# Designing a nanobody against an Avibacterium plasmid stabilisation protein

The target is a plasmid stabilisation system protein from Avibacterium, or possibly one domain of it.

Target sequence: MPAKKLEVTLPAIRQLDEILSSVSDYTGSLKSSEKLNSELQKVFQRIAFLPKIGKKRDDETRELFCRHYRIVYREYDDRVEIITVIHSRRKYPLLSS

Starting nanobody: DVQLVESGGGLVQAGGSLRVSCAASGRTFIILANGWFRQAPGKEREFVAAIDTGEGNTYYADSVKGRFTISRDSAKNTVYLQMNSLKPEDTAVYYCAAALSFSEDEVSRPEEYAYWGQGTQVTVSS

A model of the two together, with the target as the first chain:
Amino acid sequence: MPAKKLEVTLPAIRQLDEILSSVSDYTGSLKSSEKLNSELQKVFQRIAFLPKIGKKRDDETRELFCRHYRIVYREYDDRVEIITVIHSRRKYPLLSS
Amino acid sequence: DVQLVESGGGLVQAGGSLRVSCAASGRTFIILANGWFRQAPGKEREFVAAIDTGEGNTYYADSVKGRFTISRDSAKNTVYLQMNSLKPEDTAVYYCAAALSFSEDEVSRPEEYAYWGQGTQVTVSS
Repeated sequence: MPAKKLEVTLPAIRQLDEILSSVSDYTGSLKSSEKLNSELQKVFQRIAFLPKIGKKRDDETRELFCRHYRIVYREYDDRVEIITVIHSRRKYPLLSS
Repeated sequence: DVQLVESGGGLVQAGGSLRVSCAASGRTFIILANGWFRQAPGKEREFVAAIDTGEGNTYYADSVKGRFTISRDSAKNTVYLQMNSLKPEDTAVYYCAAALSFSEDEVSRPEEYAYWGQGTQVTVSS
């Protein structure tokens, strides 16, 4: 089965930037943040292959986890969009911008 | 943003080999696919090869299958194009590109690529 087109929203990109920068700062190493990014990229592709793999939410989105990070995404007819990547301890949906 | 810089171009005799490289810098985590395109004088830019940043699946134009190999070193944020069995018809400026979306059906379309390098000249003499 061909995968759907994979897209990542601007909010999710900003969240990824924060996460990867924090991991690099905490460990003092780019190696840890590069490994996390690689794992996240693989999960994003798996979502594009199997859009219904995540737990369905009330708002027409789905979620699953990579390590301790919640990934929220939306399936469309022709694509999937990664909407949010946040630490699992953070409340979602986010009530303020 | 992302910056792409190609290197490794040059002059090579037909039947020879050459490897070109594309170093990415900046916000490289946003890249979902990397591609190589080429343009000969007076011709349209054409797709050569692509690789995704997830599982590393590769895609090739029919004209280069079996001769060219695309690969990616994620630690160096560098994409390579190994070109073997080169022909005079391979003479072109080779451009590296990066996409912020990924679809197998659209990976050969230049319109799907948001960032482009300046290009590196490959010349294959007969």

Numbering runs sequentially along each chain, without an antibody scheme. The starting site spans a target strand (Lys5, Leu6), one helix (Ile13, Leu16, Asp17, Leu20) and another (Gln41, Gln45), reached by the binder's loops CDR1, CDR2 and CDR3.

Every structure and binding verdict here comes from computation, not experiment. Each mutant carries substitutions in the incumbent, the best binder design so far, and is compared with it.

## Mutant 1

Does the Glu104Lys/Glu112Leu mutant lose predicted affinity?

Yes, a great deal. In CDR3, Glu104 only grazes target Phe49, but Glu112 forms a salt bridge with target Lys5. The mutant has no reliable pose. Removing negative charge near that lysine is a plausible cause, though the substitutions cannot be separated.

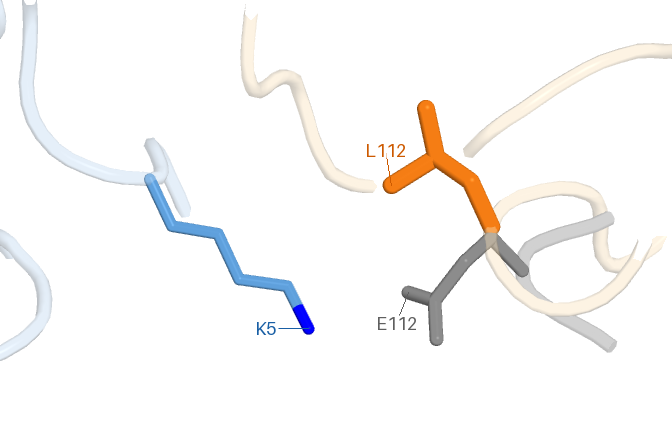
Glu112Leu beside target Lys5, with the old side chain gray, the new one orange and target residues blue. These views use one predicted model apiece and draw its polar contacts as dashes; the text goes by what most predictions agree on, which may be fewer bonds.

## Mutant 2

Is Phe29Thr with Thr53His worth making?

Probably not; binding is predicted to fall. CDR1's Phe29 lies against target Ile13, Leu16, Asp17 and Leu20, while CDR2's Thr53 hydrogen-bonds to target Gln41. With no trustworthy pose, neither the smaller threonine nor the bulkier histidine can be singled out.

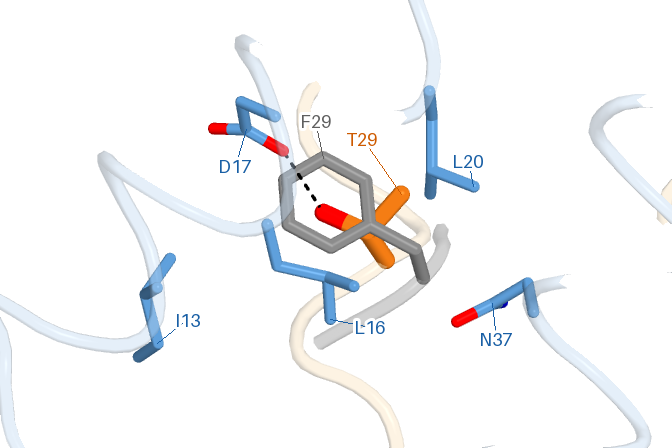
Phe29Thr among target Ile13, Leu16, Asp17 and Leu20.

## Mutant 3

Can Gly54Ser and Ser101Asp go in without costing binding?

No, a steep drop is expected. Gly54 in CDR2 skims target Gln41, Lys42 and Gln45, and Ser101 in CDR3 skims target Lys5, Leu6 and Glu7. The mutant's placement is uncertain. Serine may crowd the helix, or Glu7 may repel aspartate.

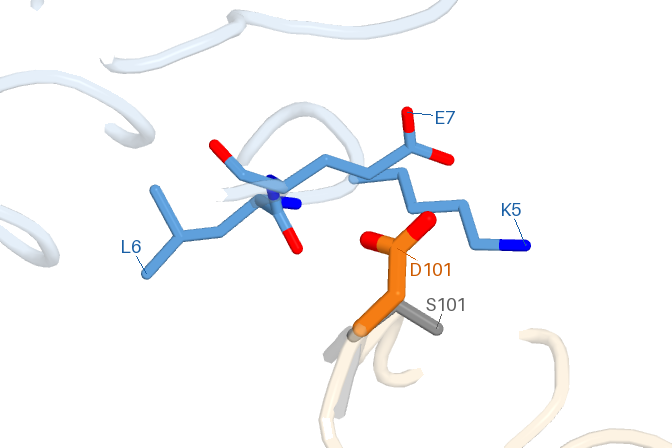
Ser101Asp near target Lys5, Leu6 and Glu7, overlaid on the incumbent's pose.

## Mutant 4

Is binding gained or reduced with Leu32Ala, Glu55Leu and Ser101Trp?

Greatly reduced, by prediction, and no dependable pose emerges. Alanine shortens CDR1's contact with target Leu6, while tryptophan adds bulk beside the same strand. Either could hurt. The effect of replacing CDR2's Glu55, whose backbone hydrogen-bonds to target Gln45, is unresolved.

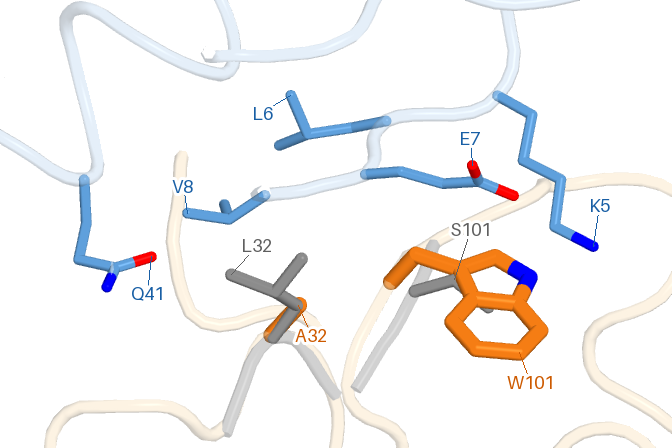
Ser101Trp and Leu32Ala near target Lys5, Leu6 and Val8, overlaid on the incumbent's pose.

## Mutant 5

Is Thr53Ile/Gly54Asp/Asn57Val expected to enhance, reduce or preserve affinity?

Reduce it, strongly. In CDR2, isoleucine removes the hydroxyl from a residue that hydrogen-bonds to target Gln41, aspartate replaces a flexible glycine, and valine alters a marginal contact with target Gln45. Without a credible pose, the cause stays open.

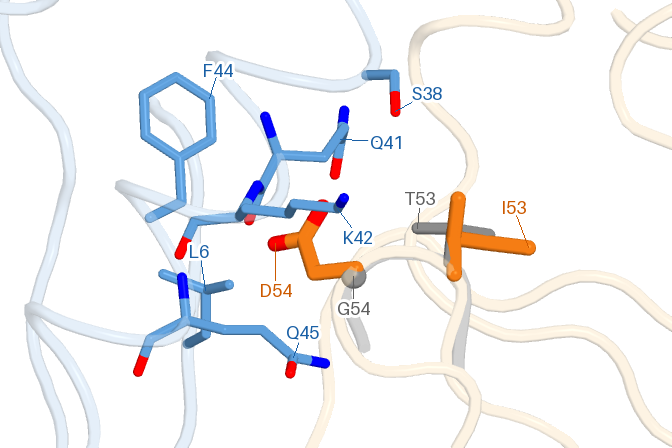
Gly54Asp and Thr53Ile near target Gln41, Lys42 and Gln45, overlaid on the incumbent's pose.

## Mutant 6

Does the Asn34Thr/Ser103Leu mutant lose predicted affinity?

No, it gains affinity and replaces the starting design as incumbent. CDR1 position 34 has no stable target contact before or after. CDR3's Leu103 rests on target Lys5, as serine did, and binder Ile31 gains a backbone hydrogen bond to target Gln41. Leucine may better cover the lysine's hydrocarbon stem, but neither substitution is isolated.

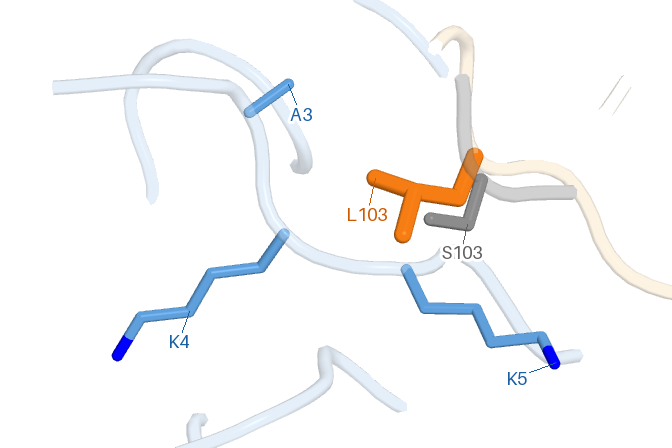
Ser103Leu beside target Ala3, Lys4 and Lys5.

## Mutant 7

Is Leu32Phe worth making?

Probably not; predicted binding falls sharply. Leu32 sits against target Leu6, and with phenylalanine the binder has no reliable placement. Both side chains are hydrophobic, so the ring's size or shape is the likely problem.

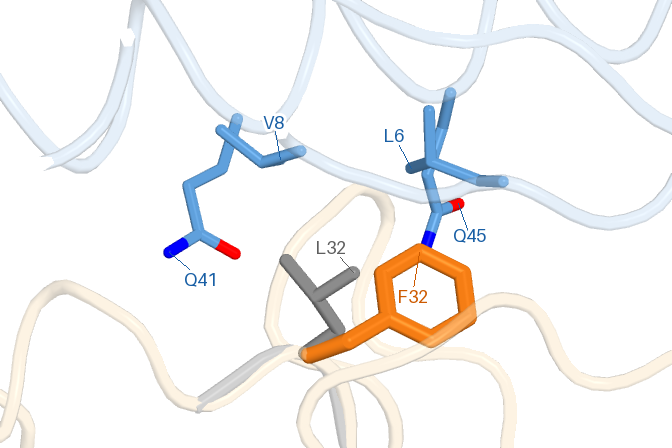
Leu32Phe near target Leu6, Val8 and Gln41, overlaid on the incumbent's pose.

## Mutant 8

Can Glu55Phe go in without costing binding?

Yes, binding is expected to improve greatly, and this becomes the incumbent. Glutamate offered only a backbone hydrogen bond to target Gln45. Phenylalanine keeps it and nestles against target Lys42, Gln45 and Arg46, while binder Asn77 gains a hydrogen bond to target Glu34. Although the patch is positively charged, its long side chains apparently give a ring a good surface to lie on.

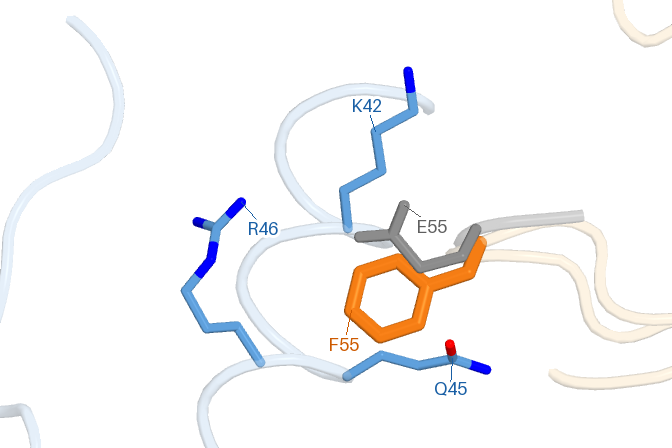
Glu55Phe against target Lys42, Gln45 and Arg46.

## Mutant 9

Is binding gained or reduced with Leu32Phe, Phe55Ser and Phe102Asp?

The prediction is a large reduction, with no convincing pose. Leu32Phe has already fared badly alone, and serine strips away the ring at 55. Aspartate replaces CDR3's Phe102, which touches target Gln45 and hydrogen-bonds backbone to backbone with target Leu6. All could contribute.

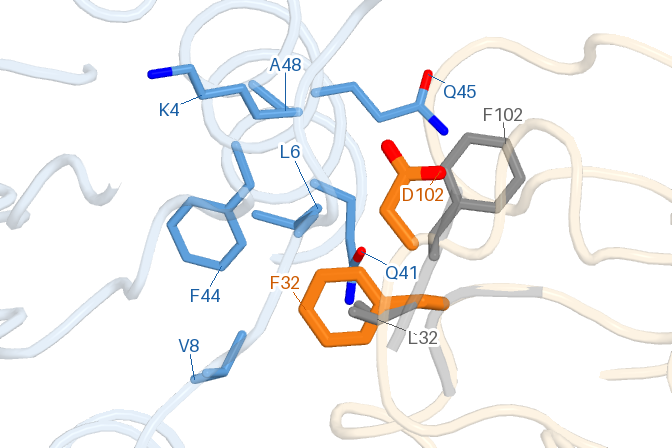
Leu32Phe and Phe102Asp near target Leu6, Val8 and Gln45, overlaid on the incumbent's pose.

## Mutant 10

Is Phe29Thr/Leu100Val/Glu104Pro expected to enhance, reduce or preserve affinity?

Reduce it, heavily. Thr29 hydrogen-bonds to target Asp17 and still touches Leu20, but gives up Ile13, Leu16 and the backbone bond to Gln41. CDR3 positions 100 and 104 make no lasting contact either way. Binder Leu32 reaches target Val8, but Phe55 loses Arg46 and its bond to Gln45, and Asn77 loses Glu34, suggesting that the binder has shifted.

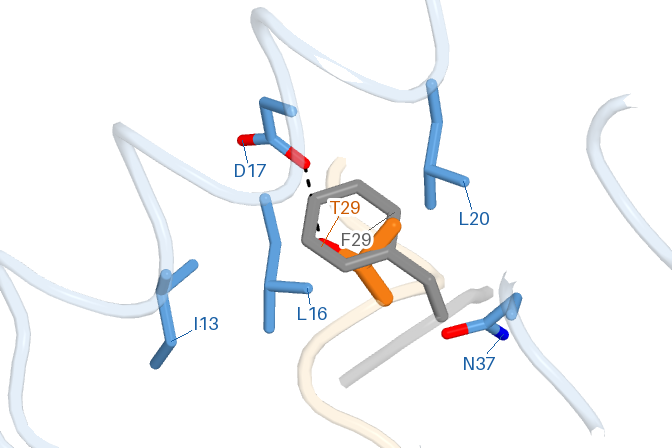
Phe29Thr among target Ile13, Leu16, Asp17 and Leu20.

## Mutant 11

Does the Phe102Val mutant lose predicted affinity?

Yes, severely, and its pose is uncertain. Valine could in principle keep the backbone bond to target Leu6, so the loss suggests that the ring matters, perhaps by reaching target Gln45 and steadying CDR3.

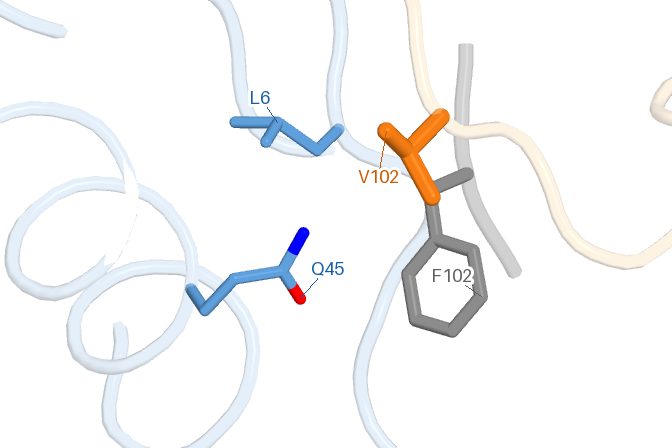
Phe102Val near target Leu6 and Gln45.

## Mutant 12

Is Leu32Phe worth making now that Phe55 is present?

Probably not; a large loss is predicted again. The ring keeps target Leu6 and adds Val8, Gln41 and Phe44, but binder Phe55 loses target Arg46 and its backbone bond to Gln45. Extra bulk here seems to displace a more valuable contact.

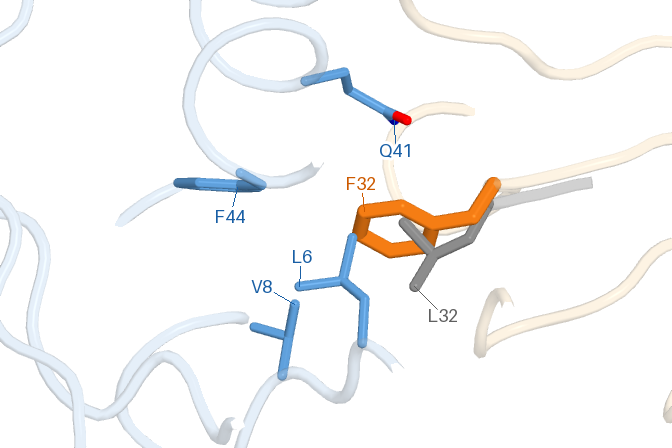
Leu32Phe among target Leu6, Val8, Gln41 and Phe44.

## Mutant 13

Can Gly54Ser, Phe55Asn and Leu103Gly go in without costing binding?

No, binding is expected to plunge, and the model finds no firm pose. Serine adds bulk beside the target helix, asparagine removes the ring lying on it, and glycine removes the side chain against target Lys5. Lost packing is plausible, but blame cannot be apportioned.

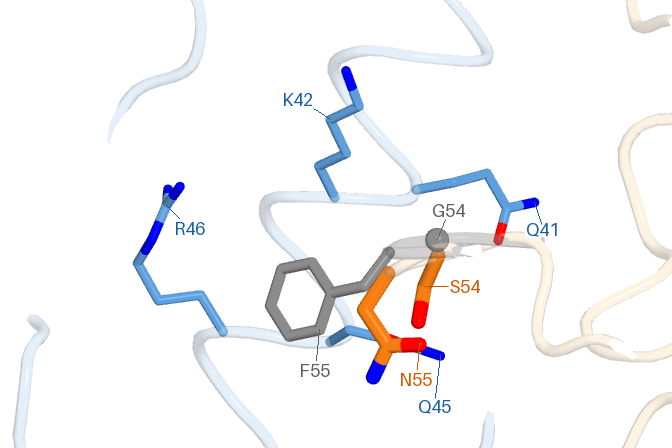
Phe55Asn and Gly54Ser near target Gln41, Lys42, Gln45 and Arg46, overlaid on the incumbent's pose.

## Mutant 14

Is binding gained or reduced with Phe29Thr, Ile30Ser and Glu104Pro?

Gained, by prediction, making this the incumbent. Thr29 gives up target Ile13 and Leu20, keeps Leu16 and the backbone bond to Gln41, and hydrogen-bonds to Asp17. Ser30 retains isoleucine's contact with Ile13, and Pro104 stays off the target. Binder Arg27 now lies on target Leu10 and Ile13, albeit near the like-charged Arg14. Binder Asp52 stops packing against Gln45, and Asn77 loses its bond to Glu34.

Smaller CDR1 side chains may make room for Arg27. Mutant 10 shares Phe29Thr and Glu104Pro, so the difference lies in adding Ile30Ser, keeping Leu100, or both.

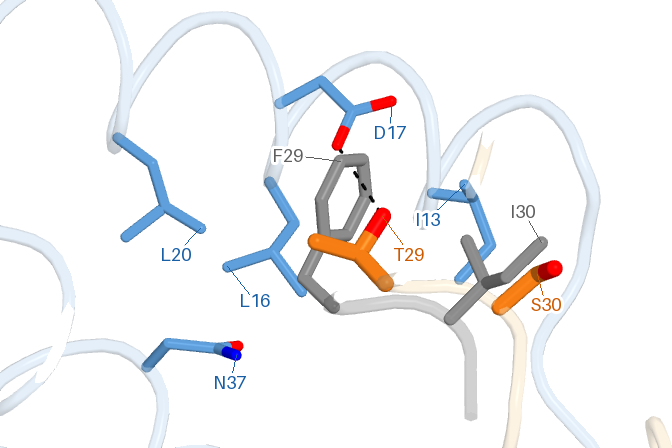
Phe29Thr and Ile30Ser beside target Ile13, Leu16, Asp17 and Leu20.

## Mutant 15

Is Asp52Glu expected to enhance, reduce or preserve affinity?

Reduce it, considerably. The longer CDR2 acid keeps the hydrogen bond to target Gln45 and adds packing there, and binder Thr29 reaches target Leu20. However, binder Arg27, Phe102 and Leu103 lose target Leu10, Gln45 and Ala3, respectively. The extra methylene may nudge the other loops out of position.

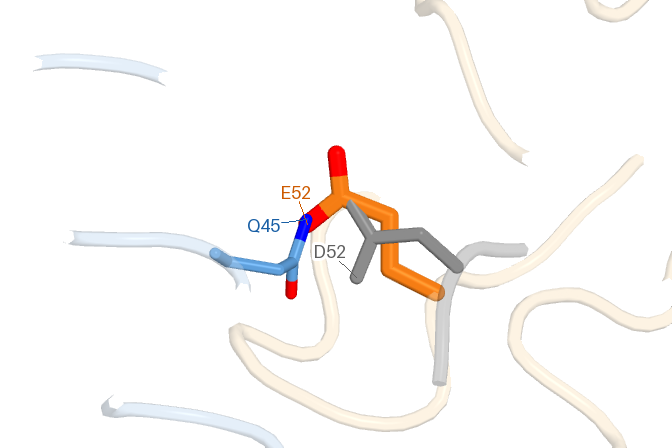
Asp52Glu beside target Gln45.

## Mutant 16

Does the Ser30Ala/Thr53Val mutant lose predicted affinity?

Yes. Both substitutions remove a hydroxyl while keeping their respective contacts with target Ile13 and Gln41. Binder Asp52 regains packing on target Gln45, but Arg27 leaves Leu10, and Thr29 and Gly54 lose backbone bonds to Gln41 and Gln45. One or both hydroxyls may help shape the loops.

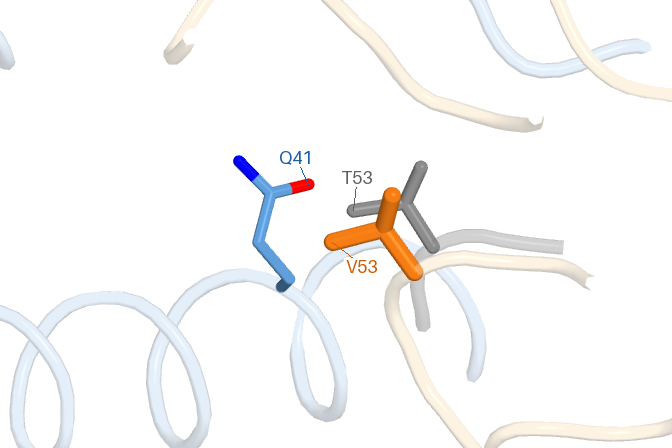
Thr53Val beside target Gln41.

## Mutant 17

Is Gly54His with Phe102Gln worth making?

Probably not; predicted binding drops steeply, leaving no dependable pose. Histidine may crowd Gly54's backbone bond to target Gln45, and glutamine removes the ring that rests on that same residue. Either could account for the loss.

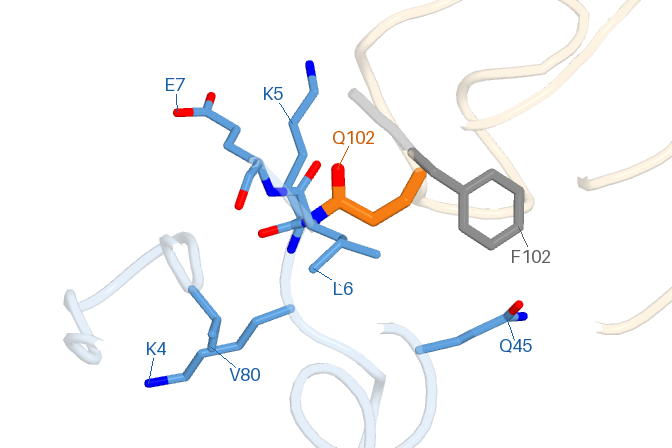
Phe102Gln near target Lys5, Leu6 and Gln45, overlaid on the incumbent's pose.

## Mutant 18

Can Phe55Pro go in without costing binding?

No, a major loss is expected. Proline still touches target Lys42 and Gln45 but loses Arg46 and the backbone bond to Gln45. Binder Gly54 trades its Gln45 bond for one to target Ser38, and binder Ser74 meets Glu34. Binder Thr29 loses its Gln41 bond, and Leu103 leaves Lys4. Proline's rigid backbone, lacking an amide hydrogen, probably distorts CDR2.

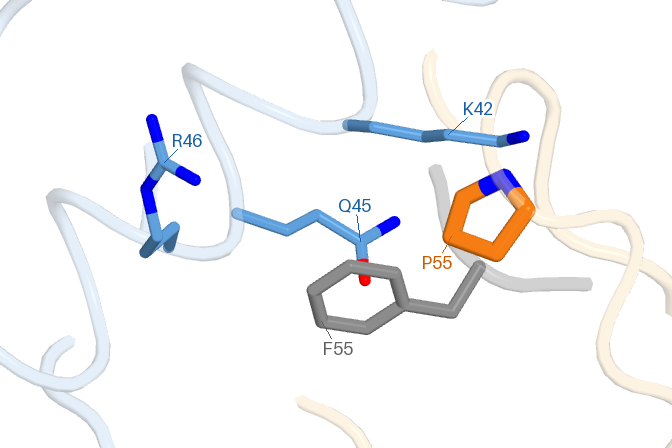
Phe55Pro beside target Lys42, Gln45 and Arg46.

## What the target wants

The best design is mutant 14, carrying Phe29Thr, Ile30Ser, Asn34Thr, Glu55Phe, Ser103Leu and Glu104Pro. It is predicted to bind far better than the start, with a confidently modelled interface.

Final sequence: DVQLVESGGGLVQAGGSLRVSCAASGRTTSILATGWFRQAPGKEREFVAAIDTGFGNTYYADSVKGRFTISRDSAKNTVYLQMNSLKPEDTAVYYCAAALSFLPDEVSRPEEYAYWGQGTQVTVSS

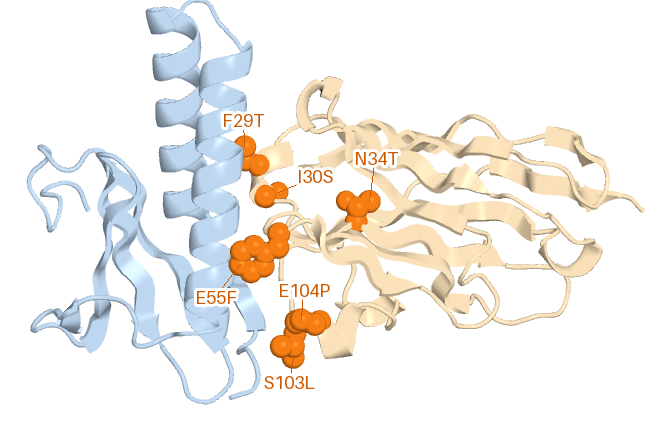
The final complex, with the target pale blue, the binder pale orange and side chains that differ from the start as orange spheres.

On the target helix bearing Gln41, Lys42, Gln45 and Arg46, the predictions favor an aromatic ring at binder position 55, the clearest single gain, and a short acid at 52. They also support keeping Thr53 and Gly54, although these change only alongside other substitutions.

Along the target strand, they favor leucine at binder position 32 against Leu6 and Val8, and phenylalanine at 102. Binder Leu103 covers target Ala3 through Lys5, while Glu106 and Glu112 pair with Lys5.

At the other helix, small polar Thr29 and Ser30 are favored in combination, with binder Arg27 lying across target Leu10 and Ile13 and forming a salt bridge to Asp17.

The predictions argue against a ring at 32, a longer acid at 52, proline at 55 and valine at 102. Above all, they warn against adding contacts that loosen the binder's hold around target Gln45.